Swapping residues in a minibinder against a plasmid stabilization protein

The target was a plasmid stabilization protein from Verrucomicrobiaceae.

Target sequence: MPFEIVWTRGAEADLLFLYEQINDHDLALQALSDPLDRVLELMKAFPDLGPRVKGTERVRKLLAGPRRRYGLFYVQEGPRIFIHALLDMRQDSELIARRLKGL

Starting binder: QKVGENAQFVLAIQKDEEGYQAKLFVGDIVVNMSDDEEAEEFLASLTRDQLEDLLEAVKESKKMWDEDEGAPPEYSKIAKRIIRLIEKALN

Folding the sequences together gives this model.
């Protein structure tokens, strides 16, 4: 059974925010959208690909984009993979940790 | 098969009938990193900047697996071997 990718509302907002921050359609495709699509295909093929995030019970992280700039944080629930956050990893690690709180 | 300046390197390790196998995904390119000859040939095709970026990527993966108590210990060992291959290519 193929795994279904489900974007949470928070992760959808993350994607839009990152797209707007890049503020250049061609650059956003190259640096964000295309690399992200590749990682999502690998995630569906290998749900355990991302290591578990220290301090969480179930959250896994995959890095994406040139120089691994973006972090894709997800949880597998049966046949579904929930994308909970898509974050710029160059930001303060405490801000990243706050986004993952409660997952 | 030409690796671009801003390539995305993703290392995947999976267990099969022969043991743990490592594959490196670079866009549409798939490299068997468990085959030393194939791995060394691929690494020889990279620029120094690409090799340094790949080295950083594999070190980051190793660190995350070392911090993941559920990760098989083989993941870290395979990553260490790949790091040595990359470092050899940088010399």
């Amino acid at each position: 059974m193929p795994f279904e990718i489900v974007w949470t509302r928070g992760a959808e907002a993350d994607l839009l925010f990152l797209y707007e921050q890049i503020n250049d359609h061609d650059l956003a495709l190259q640096a964000l959208s295309d690399p992200l699509d590749r990682v999502l295909e690998l995630m569906k093929a290998f749900p355990d690909l991302g290591p578990r995030v220290k301090g969480t019970e179930r959250v896994r992280k995959l890095l994406a984009g040139p120089r691994r700039r973006y972090g894709l944080f997800y949880v597998q629930e049966g046949p579904r993979i929930f994308i909970h956050a898509l974050l710029d990893m160059r930001q303060d690690s405490e801000l990243i940790a706050r986004r993952l709180k409660g997952l | 098969q030409k690796v671009g300046e801003n390539a995305q390197f993703v290392l995947a390790i999976q267990k099969d009938e022969e043991g743990y196998q490592a594959k490196l995904f670079v866009g549409d390119i798939v490299v068997n990193m468990s085959d030393d000859e194939e791995a060394e040939e691929f690494l020889a095709s990279l620029t120094r900047d690409q090799l340094e970026d790949l080295l950083e990527a594999v070190k980051e993966s190793k660190k995350m697996w070392d911090e993941d108590e559920g990760a098989p210990p083989e993941y870290s060992k395979i990553a260490k071997r790949i790091i040595r291959l990359i470092e050899k290519a940088l010399n």

Every structure and outcome here was a computed prediction, not a laboratory measurement.

1. The first step made the binder swaps D28S and A57L. Loop residue Asp28 had formed a salt bridge with target Arg38, and Ala57, in helix 2, had rested against target Arg68. Predicted binding fell far below that of the starting design, which remained the running best. No reliable pose emerged, and either the lost charge or the added bulk may have been responsible.

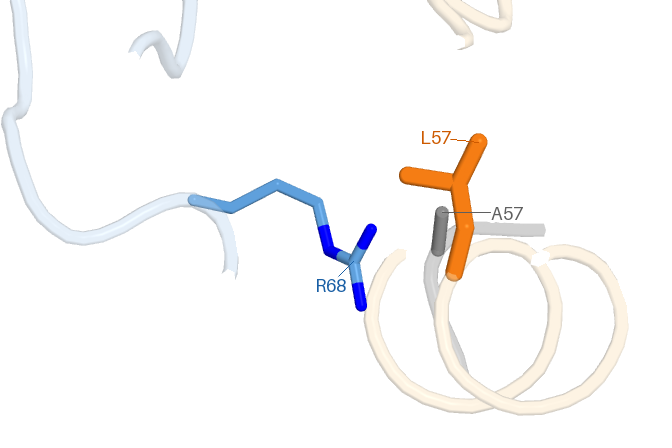
A57L beside target Arg68, with the old side chain gray, the new one orange and the target residue blue. In every panel, a dashed line is a polar contact in that particular model; the text counts only contacts that most of the models share.

2. V10A and F25V changed the binder's first two strands, where Val10 had touched target Leu42 and Phe25 had touched target Leu42 and Phe46. For this variant, predicted affinity declined steeply. Its placement was uncertain, but smaller side chains probably left this hydrophobic patch poorly covered.

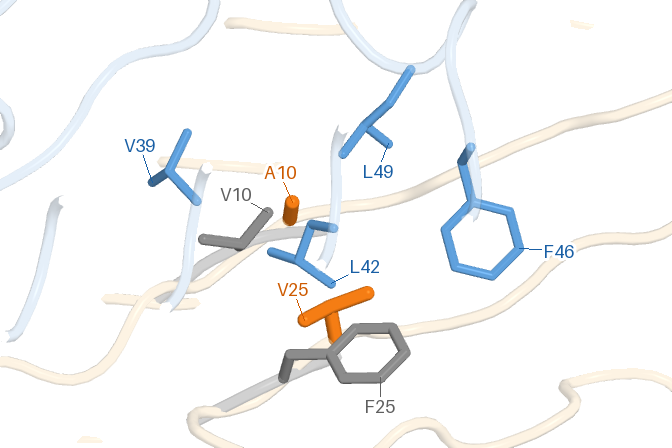
V10A and F25V near target Val39, Leu42, Phe46 and Leu49.

3. L11V and G27Y replaced binder residues that had only grazed target Leu49 and Arg38, respectively. Modelled engagement of the target waned sharply, leaving no dependable pose. Such faint contacts explained little, though the loop may have needed glycine's backbone freedom.

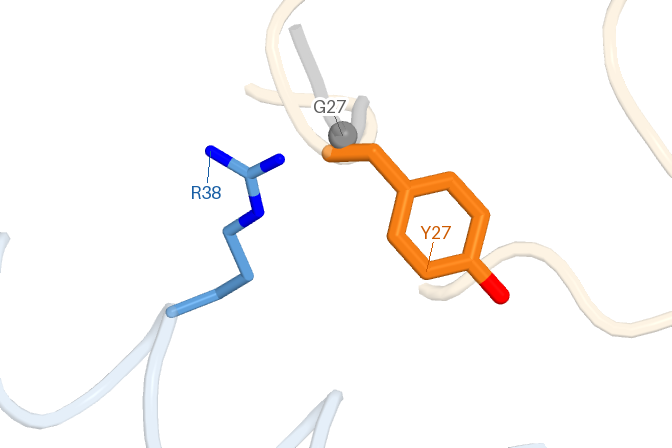
G27Y overlaid on the earlier pose, near target Arg38.

4. V10I and F25M revisited the binder pair that had covered target Leu42 and Phe46. With these swaps, the binder's predicted hold loosened. Both new residues touched target Leu42, but Met25 lacked the contact with target Phe46, suggesting a cost to removing the aromatic ring.

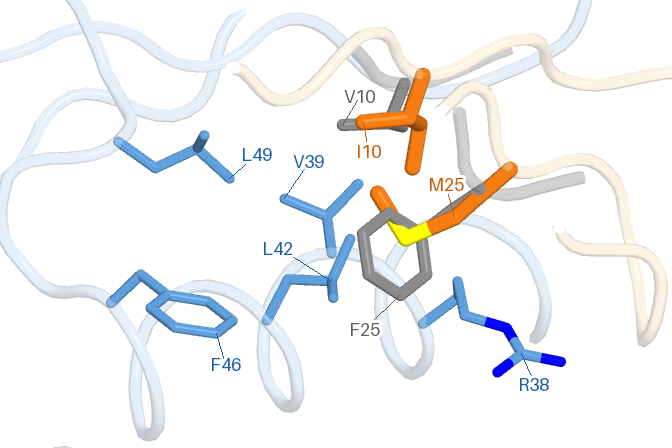
V10I and F25M near target Val39, Leu42 and Phe46.

5. V10I and A12L both lay in binder strand 1, where Val10 had met target Leu42 and Ala12 had scarcely reached target Leu49. The pair was predicted to benefit binding and was carried forward in the running best. Ile10 now contacted target Val39 and Leu42, Leu12 lay against target Phe46 and Leu49, and binder Asp68 gained a salt bridge with target Arg52. Fuller hydrophobic coverage likely helped, though neither swap was tested alone.

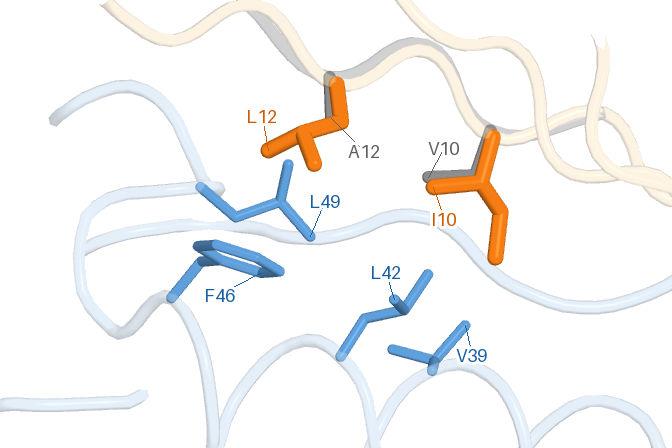
V10I and A12L with target Val39, Leu42, Phe46 and Leu49.

6. A57R and E60W altered binder helix 2. Ala57 had leaned on target Arg68, while Glu60 had paired with that arginine and touched target Leu63. Computed binding was far down against the running best, with no trustworthy pose. Adding a positive charge and removing a negative one beside an arginine plausibly turned attraction into repulsion.

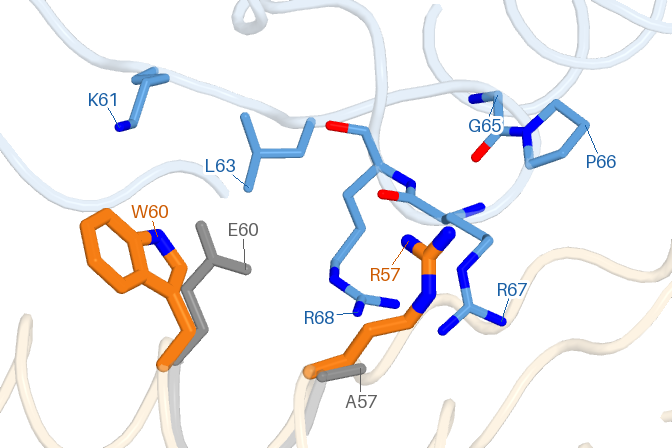
A57R and E60W overlaid on the earlier pose, near target Leu63, Arg67 and Arg68.

7. Next came Q8L and D28Q in the binder's loops. Gln8 had hydrogen-bonded to the backbone of target Pro35 and Gly65, while Asp28 only brushed target Arg38 in this running best. Expected affinity declined greatly, and the variant could not be placed reliably. Leucine's side chain cannot make hydrogen bonds, so an anchor may have been lost.

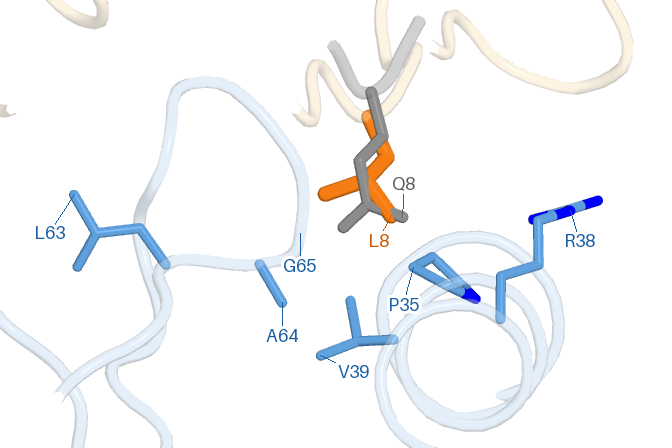
Q8L near target Pro35, Ala64 and Gly65.

8. I10W and L12I replaced binder Ile10, which had contacted target Val39 and Leu42, and binder Leu12, which had contacted target Phe46 and Leu49. Predicted engagement waned severely, and no clear pose formed. Tryptophan may have been too large, or isoleucine branched too near the backbone, to fit the patch.

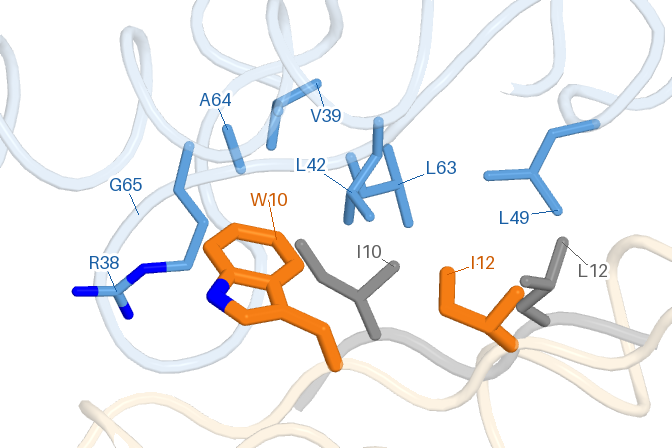
I10W and L12I near target Val39, Leu42 and Leu49.

9. D28Y and D53L exchanged binder Asp28, lightly touching target Arg38, and binder Asp53, salt-bridged to target Arg68. The binder's modelled hold loosened drastically. Its position was unresolved, but uncharged replacements presumably suited these arginines less well.

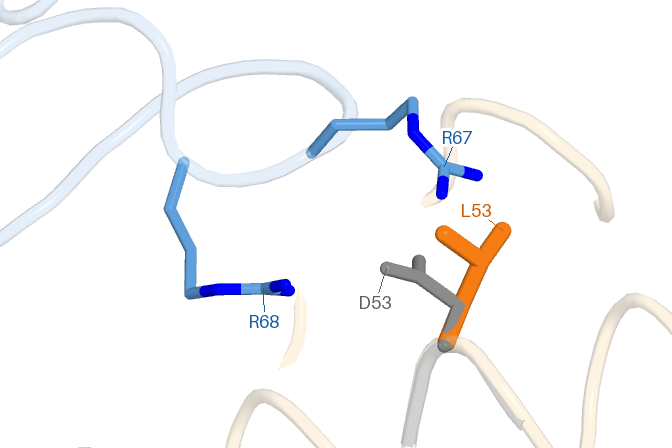
D53L overlaid on the earlier pose, beside target Arg67 and Arg68.

10. E5P, in a binder loop, and A79L, in helix 3, changed residues with no lasting target contact. They were predicted to be beneficial for binding, and the variant became the running best. Neither new residue engaged the target steadily, although binder Met64 gained contact with target Leu63, and binder Trp65 with target Gly50. The effect was probably indirect, perhaps through a stiffer loop or better internal packing.

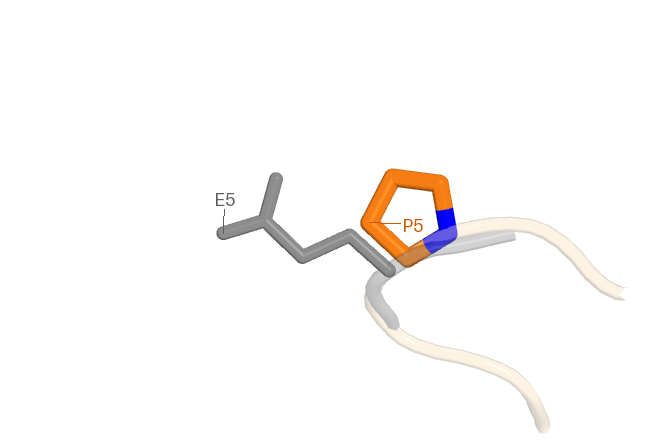
E5P, with no target residue close enough to draw.

11. W65I and D68Y came next. Binder Trp65 had lain against target Gly50 and Pro51, and binder Asp68 had held target Arg52 through a salt bridge and a hydrogen bond to its backbone. Predicted binding dropped far below the running best. In a different pose, Ile65 met target Phe46 and Leu49, while Tyr68 touched target Leu42, Leu49 and Leu62 and hydrogen-bonded to the backbone of target Leu63. These contacts apparently could not replace the original ones.

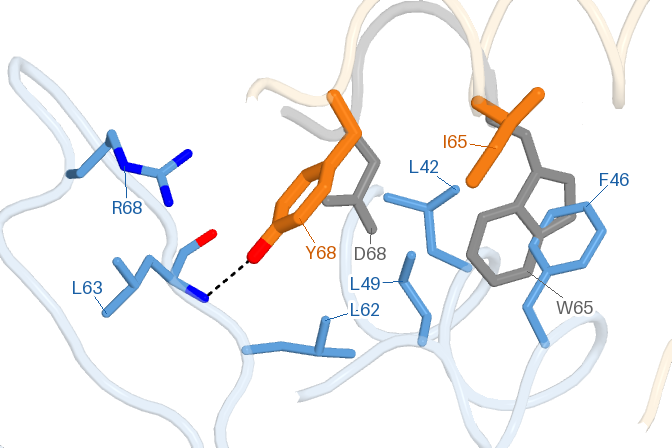
W65I and D68Y near target Leu42, Phe46, Leu49 and Leu63, with the old binder overlaid on the new pose.

12. M64S and W65M changed neighbors in binder helix 2. Met64 had nestled against target Pro51, Lys61 and Leu63, and Trp65 against target Gly50 and Pro51. Computed affinity declined sharply, without a credible pose. Shrinking both side chains likely sacrificed buried nonpolar surface.

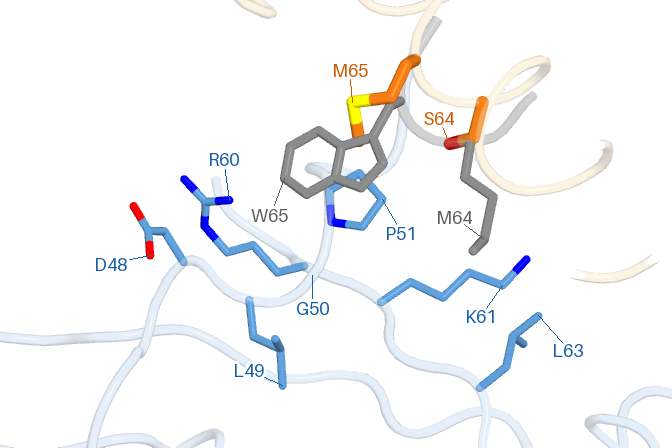
M64S and W65M overlaid on the earlier pose, near target Gly50, Pro51, Lys61 and Leu63.

13. D36E and E69D exchanged binder acids that had made no consistent target contact. Predicted engagement persisted essentially unchanged, and the swaps were not kept. Neither new residue settled on the target, though binder Asp53 gained packing against target Arg67. Preserving charge outside the main contacts probably disturbed little.

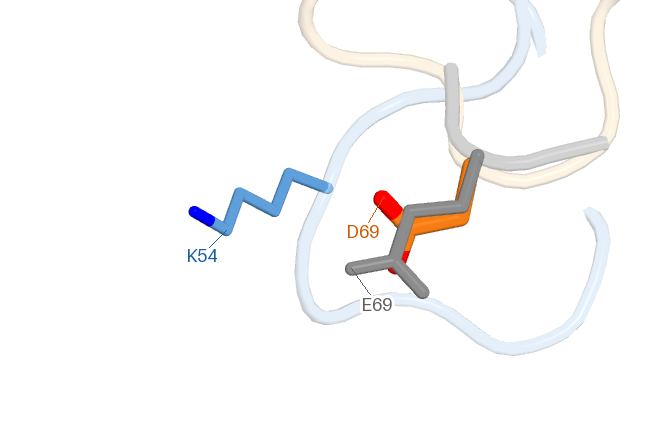
E69D near target Lys54.

14. D53P and M64Q replaced binder Asp53, by now salt-bridged to target Arg67 and Arg68, and binder Met64, which had touched target Pro51, Lys61 and Leu63. The predicted hold loosened greatly, and the pose changed. Pro53 made no stable contact, while Gln64 met target Leu62 and Leu63, hydrogen-bonding to the latter's backbone. Lost charge pairing, proline in a helix and a more polar residue 64 could each have contributed.

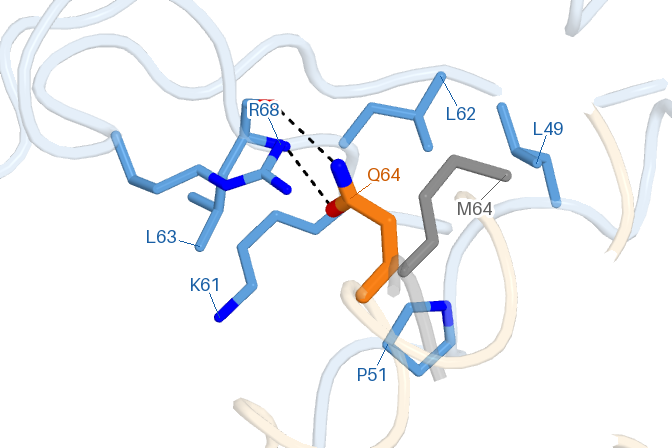
M64Q near target Leu62 and Leu63, with the old binder overlaid on the new pose.

15. A7G and G27I altered binder loop residues that had merely skimmed target Pro66 and Arg38, respectively. The swaps were predicted to be highly detrimental to binding. Neither new residue kept steady contact, and the pose shifted, parting binder Asn6 from target Pro66 and breaking the bridge from binder Asp28 to target Arg38. As in step 3, replacing Gly27 may have distorted its loop.

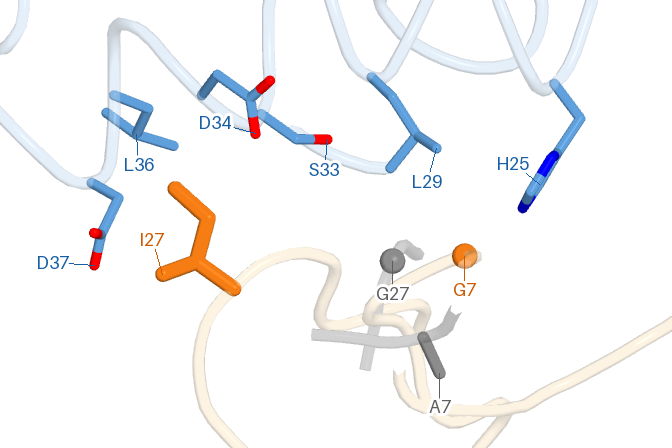
A7G and G27I near target Leu29, Ser33 and Asp37, with the old binder overlaid on the new pose.

16. E56P and D68G replaced binder Glu56, which had paired with target Arg67 and Arg68, and binder Asp68, which had paired with target Arg52. Modelled binding was down against the running best. Pro56 and Gly68 hardly reached target Arg68 and Arg52, respectively. Binder Asp53 gained a backbone hydrogen bond with target Arg68, but binder Asp28 lost its bridge to target Arg38. Weaker charge pairing was the likely cost.

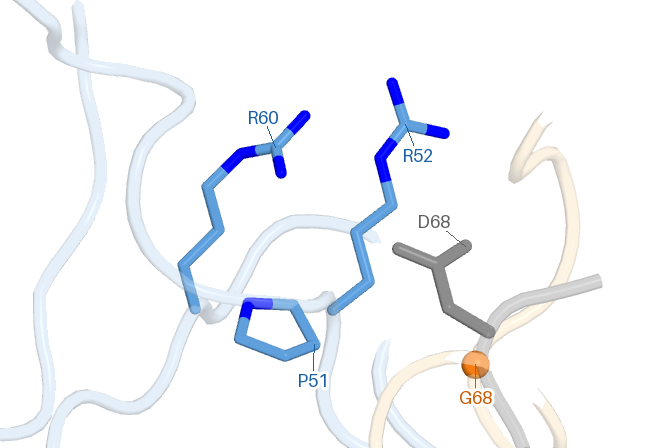
D68G near target Pro51, Arg52 and Arg60.

The best design overall came from step 10 and carried E5P, V10I, A12L and A79L. It was predicted to bind far better than the start, with a confidently modelled interface.

Final binder: QKVGPNAQFILLIQKDEEGYQAKLFVGDIVVNMSDDEEAEEFLASLTRDQLEDLLEAVKESKKMWDEDEGAPPEYSKILKRIIRLIEKALN

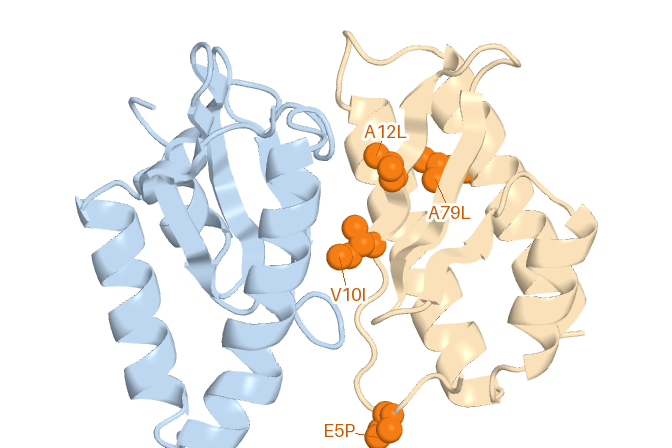
The final complex, with the target pale blue, the binder pale orange and side chains that differ from the start as orange spheres.

The predictions favored a fitted hydrophobic center. Binder Ile10, Leu12 and Phe25 covered target Val39, Leu42, Phe46 and Leu49, while the large side chains of binder Met64 and Trp65 covered the surface around target Pro51. Around this center they favored acids facing arginines: binder Asp28 at target Arg38, binder Asp53, Glu56 and Glu60 at the target's Arg67–Arg68 loop, and binder Asp68 at target Arg52. Binder Gln8 supplied hydrogen bonds to the target backbone, and the binder's Pro5 and Leu79 together seemed to help indirectly.

Because swaps came in pairs, the needs of single positions remained inferences. On the binder, the predictions disfavored shrinking or overfilling the hydrophobic center, making position 8 nonpolar, removing the arginine-facing acids, putting proline in helix 2, and placing bulky residues at Gly27 or Ala57.